The binder covers a largely aromatic surface of its target, a DUF971 domain-containing protein from Alphaproteobacteria. The patch takes in a short strand, the loops beside it and a neighbouring pair of helices. The binder is a nanobody of 126 residues, numbered sequentially along the chain, as is the target.

Target sequence: MSSTYQSFRIEWQGIRIEIRWAPNWTNSSKYPVAHLELISDGRVKLPVTETGYRSHFTSREAVEEHGGPVAFAIAWLDHEAQSETWQCHVDQGKQLSLF

Starting design: QVQLQESGGGLVQAGGSLRLSCAASGGISDSYWMAWFRQAPGKAREFAAGILWGDGSADYEDSVKGRFTISRDNAKNTMYLQMNSLKPEDTAVYYCAALDVTLRGPSSPFGENFYWGKGTQVTVSS

At the outset, the binder's CDR1 and CDR2 lie against the target loop carrying Trp25 and Tyr31, and its framework residues Phe37 and Phe47 meet target Phe57 on the strand. CDR3 runs across that strand to the helices. All structures and binding changes here are computed predictions, and none is measured. Each variant is built on the working design, the best so far, and compared with it.

The first substitution, p.Trp33Val, replaces a CDR1 tryptophan that rests against target Trp25, Thr26, Val33 and Phe57. Assuming the binder acquires it, the complex is predicted to be about as stable as before, and the working design stays. The valine reaches only Trp25 and Val33, and the binder shifts. It loses its Phe37 and Leu99 contacts and the Arg104 salt bridge, while its Asp30, Leu52 and Glu112 find new partners, which may compensate.

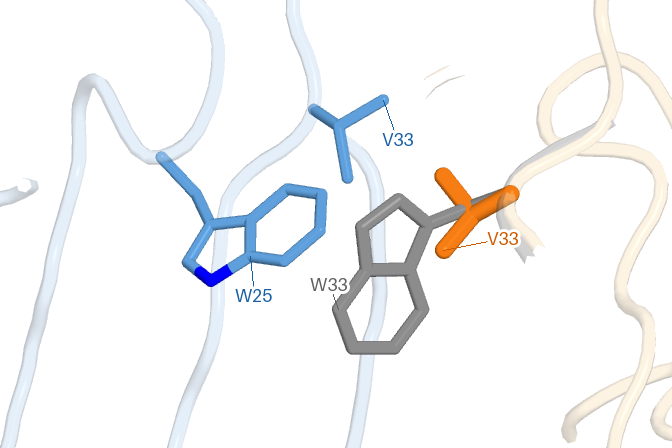
Position 33 in p.Trp33Val near target Trp25 and Val33, with the old side chain gray, the new one orange and target residues blue. Dashes in these pictures mark polar contacts in a single prediction; some don't hold up in repeat predictions, and the text doesn't count them.

In CDR3, p.Arg104Gly removes an arginine that forms a salt bridge with target Glu65. With this substitution, the modelled binder appears to bind about as tightly, and the arginine is kept. Glycine makes no steady contact, so the bridge seems to add little here, as is common for charge pairs that compete with water.

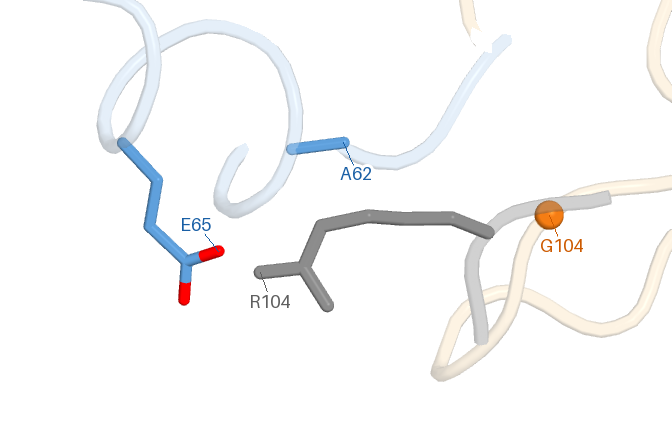
The p.Arg104Gly site beside target Ala62 and Glu65.

The substitution p.Phe110Thr changes a CDR3 ring that sits among target His66, Phe72, Ala75, Trp76 and His79 on the helices. This variant is predicted to bind far better and becomes the working design. Threonine only grazes Trp76, His79 and Glu80, but the adjacent binder Pro109 now meets Ala75. Elsewhere, binder Asp30 reaches target Tyr31, Leu52 moves from Tyr31 to Thr26, and Glu112 loses its salt bridge to Arg54. The smaller residue may let CDR3 settle more comfortably, despite making less contact itself.

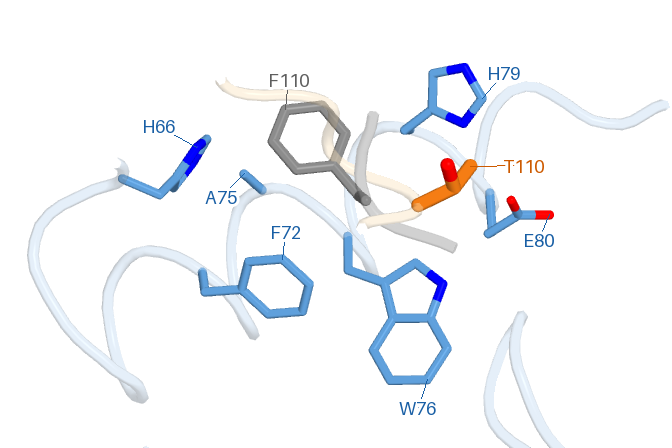
The p.Phe110Thr site with target His66, Phe72, Ala75, Trp76, His79 and Glu80.

Next door, p.Pro109Asp replaces the proline now lying on target Ala75 and Trp76. Per the model, it probably lowers affinity sharply, and it is dropped. The aspartate just brushes target Glu80. The binder shifts, bringing its Pro106 onto Phe72 and Trp76 but pulling its Trp33 and Phe47 off Phe57. A negative charge likely suits neither this nonpolar patch nor the nearby glutamate.

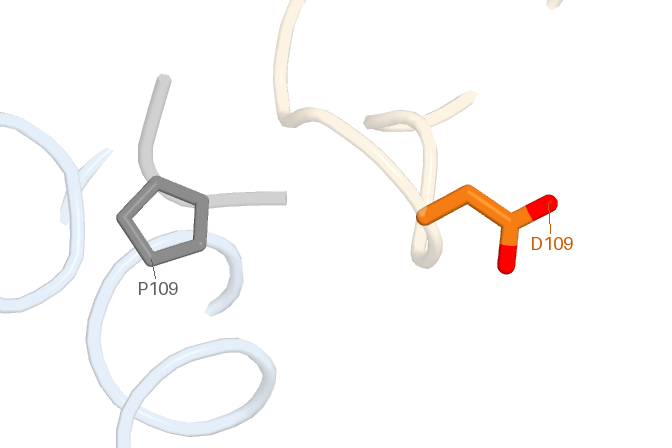
The p.Pro109Asp site, with the old binder laid onto the new pose.

With p.Leu99Phe, an aromatic ring replaces the CDR3 leucine that touches target Thr58. Predicted affinity afterwards stands far below that of the working design, so leucine stays. The variant cannot be placed on the target with confidence, leaving no contacts to interpret. One possibility is that the rigid ring needs more room than the strand allows.

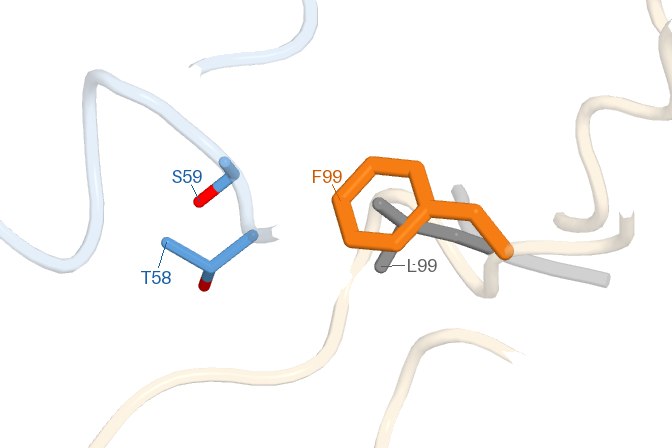
The p.Leu99Phe site beside target Thr58 and Ser59.

Position 104 changes again in p.Arg104Tyr, where the arginine both lies against target Glu65 and pairs with its charge. The predicted result: affinity much worsened, substitution discarded. Tyrosine contacts target Ala62 instead, and binder Val101 gains packing on Ser59, while binder Asp30 and Leu52 lose Tyr31 and Thr26. Since glycine is tolerated in the starting design, the cost may come more from accommodating the ring than from losing the salt bridge.

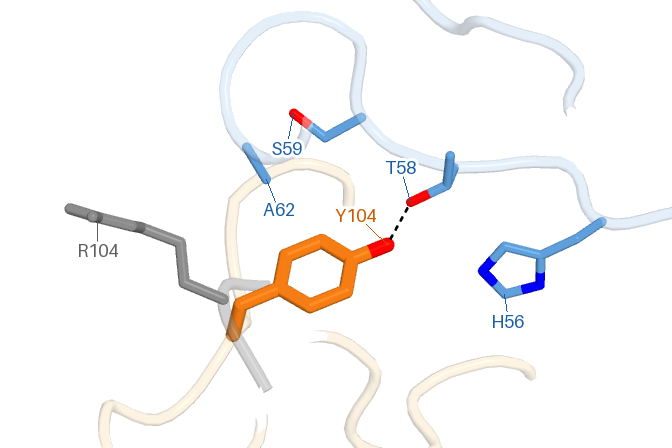
The p.Arg104Tyr site with target His56, Thr58, Ser59 and Ala62, the old binder laid onto the new pose.

The substitution p.Gly105Ser adds a small side chain where CDR3 only skims target Glu65. Assuming the binder takes it on, the complex is expected to be about as stable as before, and glycine is retained. Serine skims Glu65 in the same way, suggesting that it fits but finds nothing useful to do.

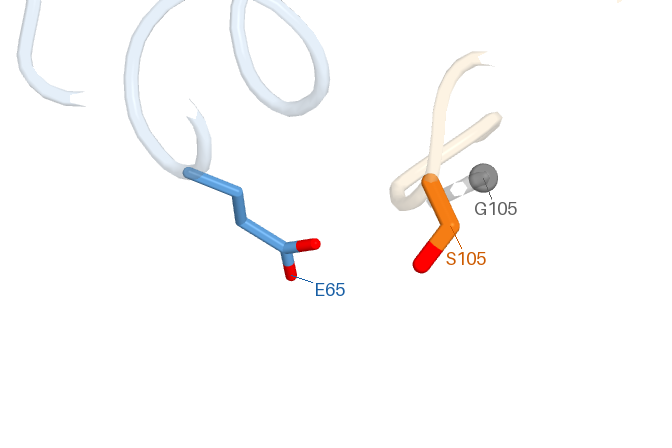
The p.Gly105Ser site beside target Glu65.

In p.Val101Ile, the residue replaced is a CDR3 valine that leans on target Tyr31 and hydrogen-bonds through its backbone to Ser59. With isoleucine, the binder appears in the model to bind far less tightly, and valine stays. No reliable pose emerges. The side chains differ by a single methylene, so the space between these target loops may be very tight, though no contacts confirm this.

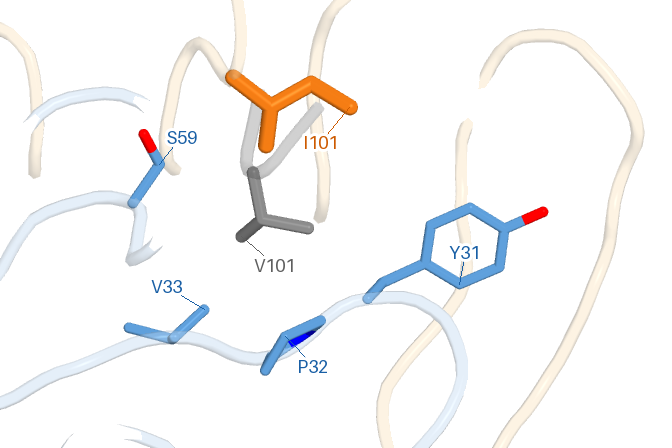
The p.Val101Ile site with target Tyr31, Pro32, Val33 and Ser59.

In CDR2, p.Asp59Glu lengthens an acidic side chain that rests on target Trp25. The variant is predicted to bind worse and is set aside. Glutamate still touches Trp25, so the contacts do not explain the loss.

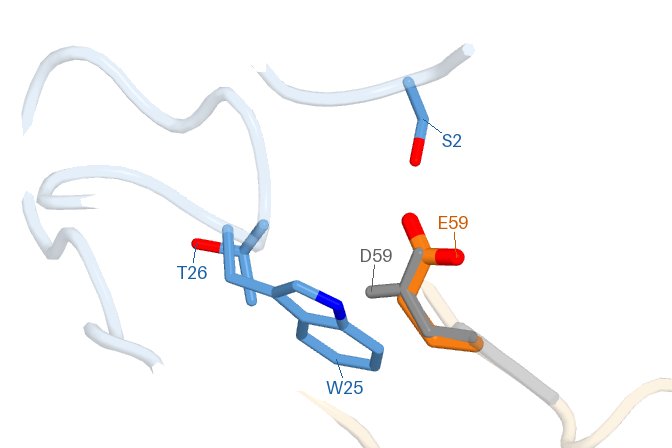
The p.Asp59Glu site with target Ser2, Trp25 and Thr26.

The substitution p.Pro109Tyr puts an aromatic residue in place of the proline on target Ala75 and Trp76. Per the model, it probably leaves affinity about where it is, and proline remains. Tyrosine spreads over His66, Phe72, Ala75, Trp76 and His79, with a backbone hydrogen bond to Trp76. Binder Val101 and Arg104 also gain contacts, while Asp30 loses Tyr31 and Leu52 trades Thr26 for Tyr31. The helical patch seems to accept either ring at 109, unlike aspartate, without rewarding broader coverage.

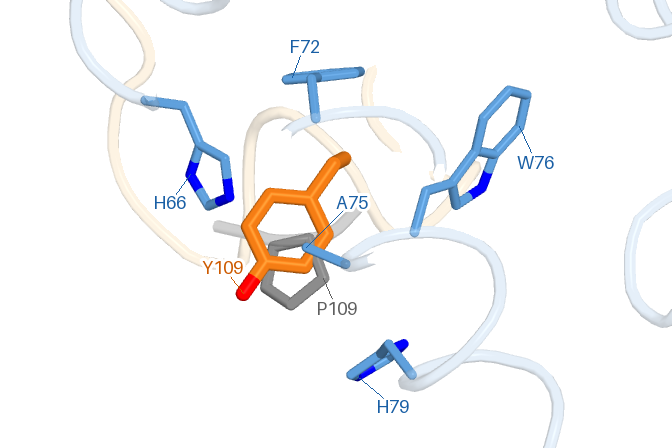
The p.Pro109Tyr site with target His66, Phe72, Ala75, Trp76 and His79.

Back in CDR1, p.Trp33Ile replaces the tryptophan, which now contacts target Trp25, Val33 and Phe57. Computed affinity after the change stands far below that of the working design, which is kept. Isoleucine touches the same residues, but the binder shifts, and its framework Ala44 and Glu46 engage target Thr51, Arg43 and Tyr53. Binder Phe37 and Leu99 leave the strand, and Val101 loses its hydrogen bond to Ser59. The broad tryptophan ring may help set the binder's orientation in this design, although valine is tolerated in the starting one.

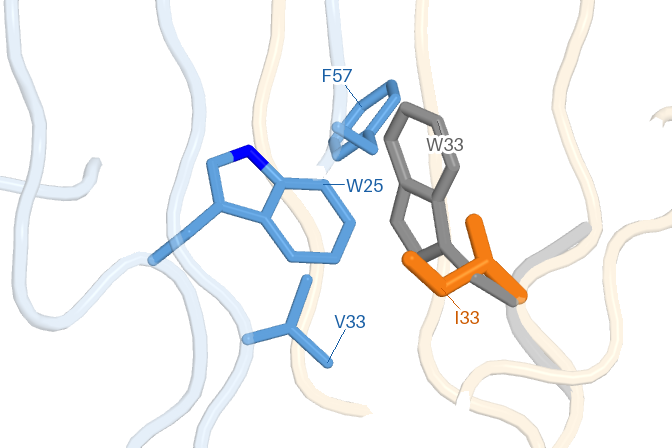
The p.Trp33Ile site with target Trp25, Val33 and Phe57, the old binder laid onto the new pose.

The CDR2 substitution p.Leu52Ile moves the branch point of a side chain that touches target Thr26. The predicted result: affinity improved, and the variant becomes the working design. Isoleucine holds Thr26 and also reaches Tyr31, while binder Thr102 gives up its Tyr31 contact. Branching nearer the backbone probably fits this loop better with no added bulk.

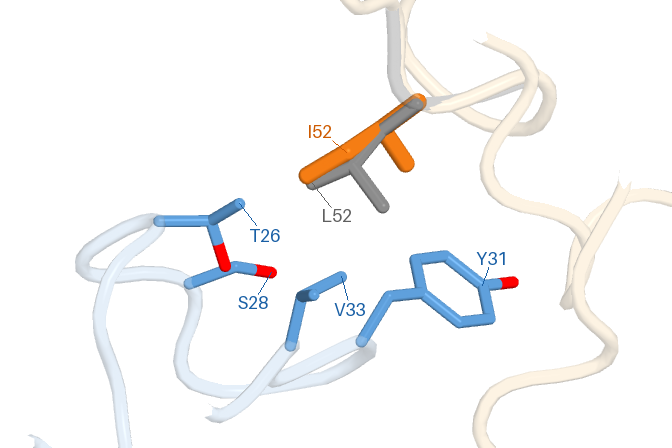
The p.Leu52Ile site with target Thr26, Ser28, Tyr31 and Val33.

On this background, p.Trp33Ile is tried again, with the tryptophan now touching target Val33 and Phe57. Assuming the binder acquires it, the predicted complex will be much less stable, so tryptophan stays. Isoleucine contacts both residues and Trp25, yet the binder again slides, its Glu46 meeting target Arg43 and Tyr53. Binder Phe37 moves from Phe57 to Ser55, and Leu99 and Val101 lose Thr58 and Tyr31. Matching the tryptophan's partners seems insufficient to hold the rest in place.

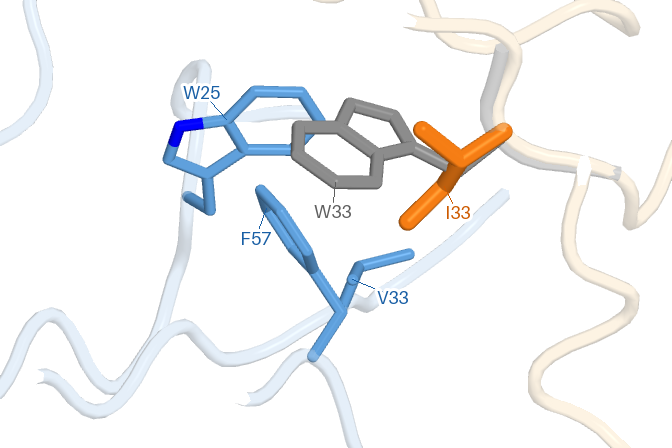
The p.Trp33Ile site in the Ile52 design with target Trp25, Val33 and Phe57, the old binder laid onto the new pose.

The substitution p.Trp33Asn sets a polar amide where the tryptophan meets target Val33 and Phe57. With it, the modelled binder appears to bind far less tightly, and it is not adopted. The binder's position becomes uncertain. Asparagine is probably too small and polar for these hydrophobic partners.

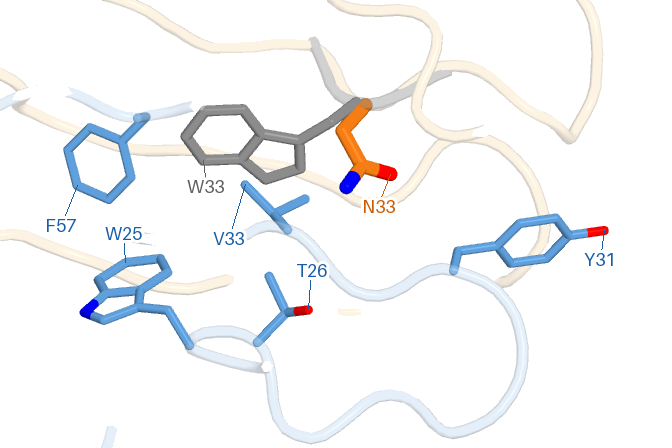
The p.Trp33Asn site with target Trp25, Thr26, Tyr31, Val33 and Phe57, the variant laid onto the earlier pose.

In p.Trp33Thr, a branched, hydroxyl-bearing residue replaces the same ring on target Val33 and Phe57. This variant is expected to bind far worse, leaving the working design unchanged. Again there is no dependable pose. Threonine resembles valine in shape, so the contrast with p.Trp33Val could reflect its polarity or the substitutions adopted since.

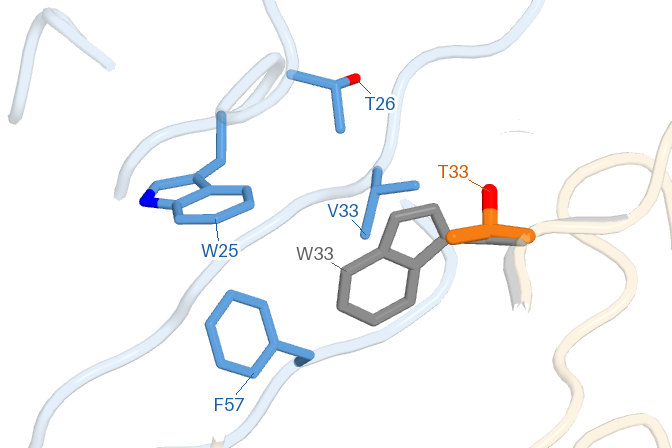
The p.Trp33Thr site with target Trp25, Thr26, Val33 and Phe57, the variant laid onto the earlier pose.

In CDR3, p.Ser108Pro replaces a serine that is only in faint contact with target Phe72. Per the model, it probably boosts affinity, and it joins the working design. The proline rests on target His79, and binder Asn113 gains a hydrogen bond to the backbone of Phe57. Consecutive prolines restrict the backbone and may hold CDR3 in a shape that suits the helices.

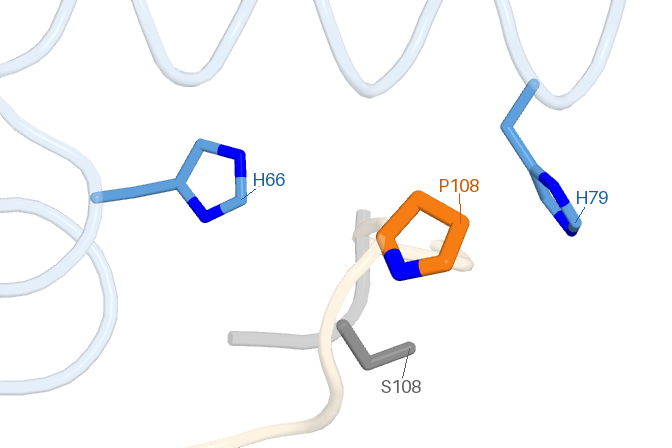
The p.Ser108Pro site beside target His66 and His79.

The substitution p.Thr110Phe restores the original residue where threonine now touches target His79. Predicted affinity stands below that of the working design, and threonine is kept. Phenylalanine reclaims His66, Phe72, Ala75, Trp76 and His79, and binder Gly105 gains a backbone hydrogen bond to Glu65. However, binder Pro109 loses His66, Phe72 and Ala75. The neighbours appear to compete for one patch, which would also explain the earlier gain from p.Phe110Thr.

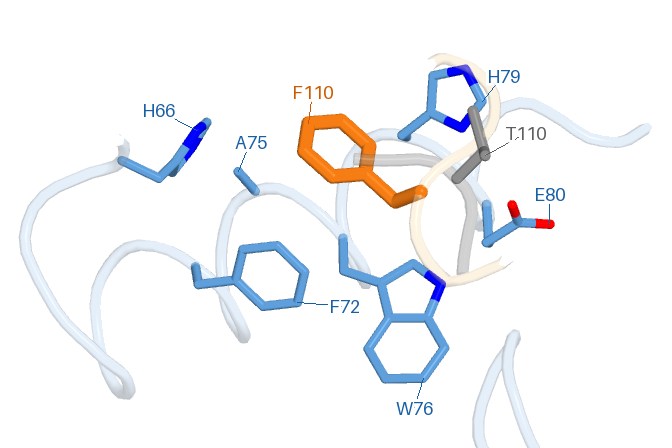
The p.Thr110Phe site with target His66, Phe72, Ala75, Trp76, His79 and Glu80.

The best design overall is p.Leu52Ile/p.Ser108Pro/p.Phe110Thr. It is predicted to bind far better than the starting design, with a confidently modelled interface.

Final design: QVQLQESGGGLVQAGGSLRLSCAASGGISDSYWMAWFRQAPGKAREFAAGIIWGDGSADYEDSVKGRFTISRDNAKNTMYLQMNSLKPEDTAVYYCAALDVTLRGPSPPTGENFYWGKGTQVTVSS

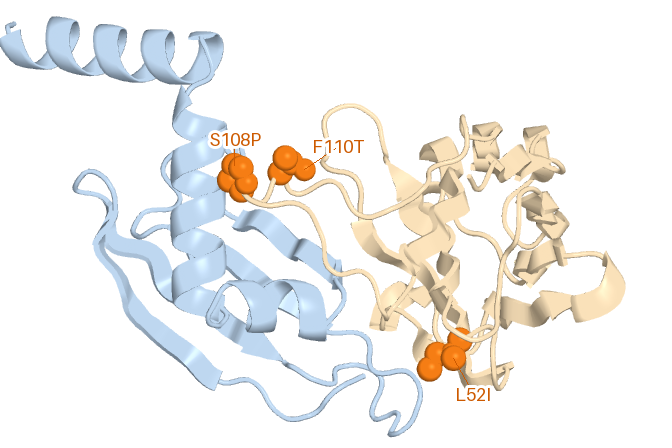
The final complex, with the target pale blue, the binder pale orange and side chains that differ from the start as orange spheres.

On the target's helices, the predictions favor binder Pro109 against His66, Phe72, Ala75 and Trp76, flanked by Pro108 and a small Thr110 on His79. Tyrosine is tolerated at 109, but aspartate there and phenylalanine at 110 are disfavored. Binder Arg104 pairs with target Glu65, though avoiding tyrosine at that position may matter more than keeping the charge.

On the strand and loops, the predictions favor keeping binder Trp33 against target Trp25, Val33 and Phe57, and avoiding isoleucine, asparagine or threonine in its place. Binder Phe37, Phe47 and Phe114 also surround Phe57, and Asn113 hydrogen-bonds to the strand, but none of these is tested by substitution. The remaining positions prefer closely fitted side chains: binder Ile52 on Thr26 and Tyr31, Val101 on Tyr31, Leu99 on Thr58 and Asp59 on Trp25. The enlargements tried at 59, 99 and 101 all lower predicted affinity, even when they add only a methylene.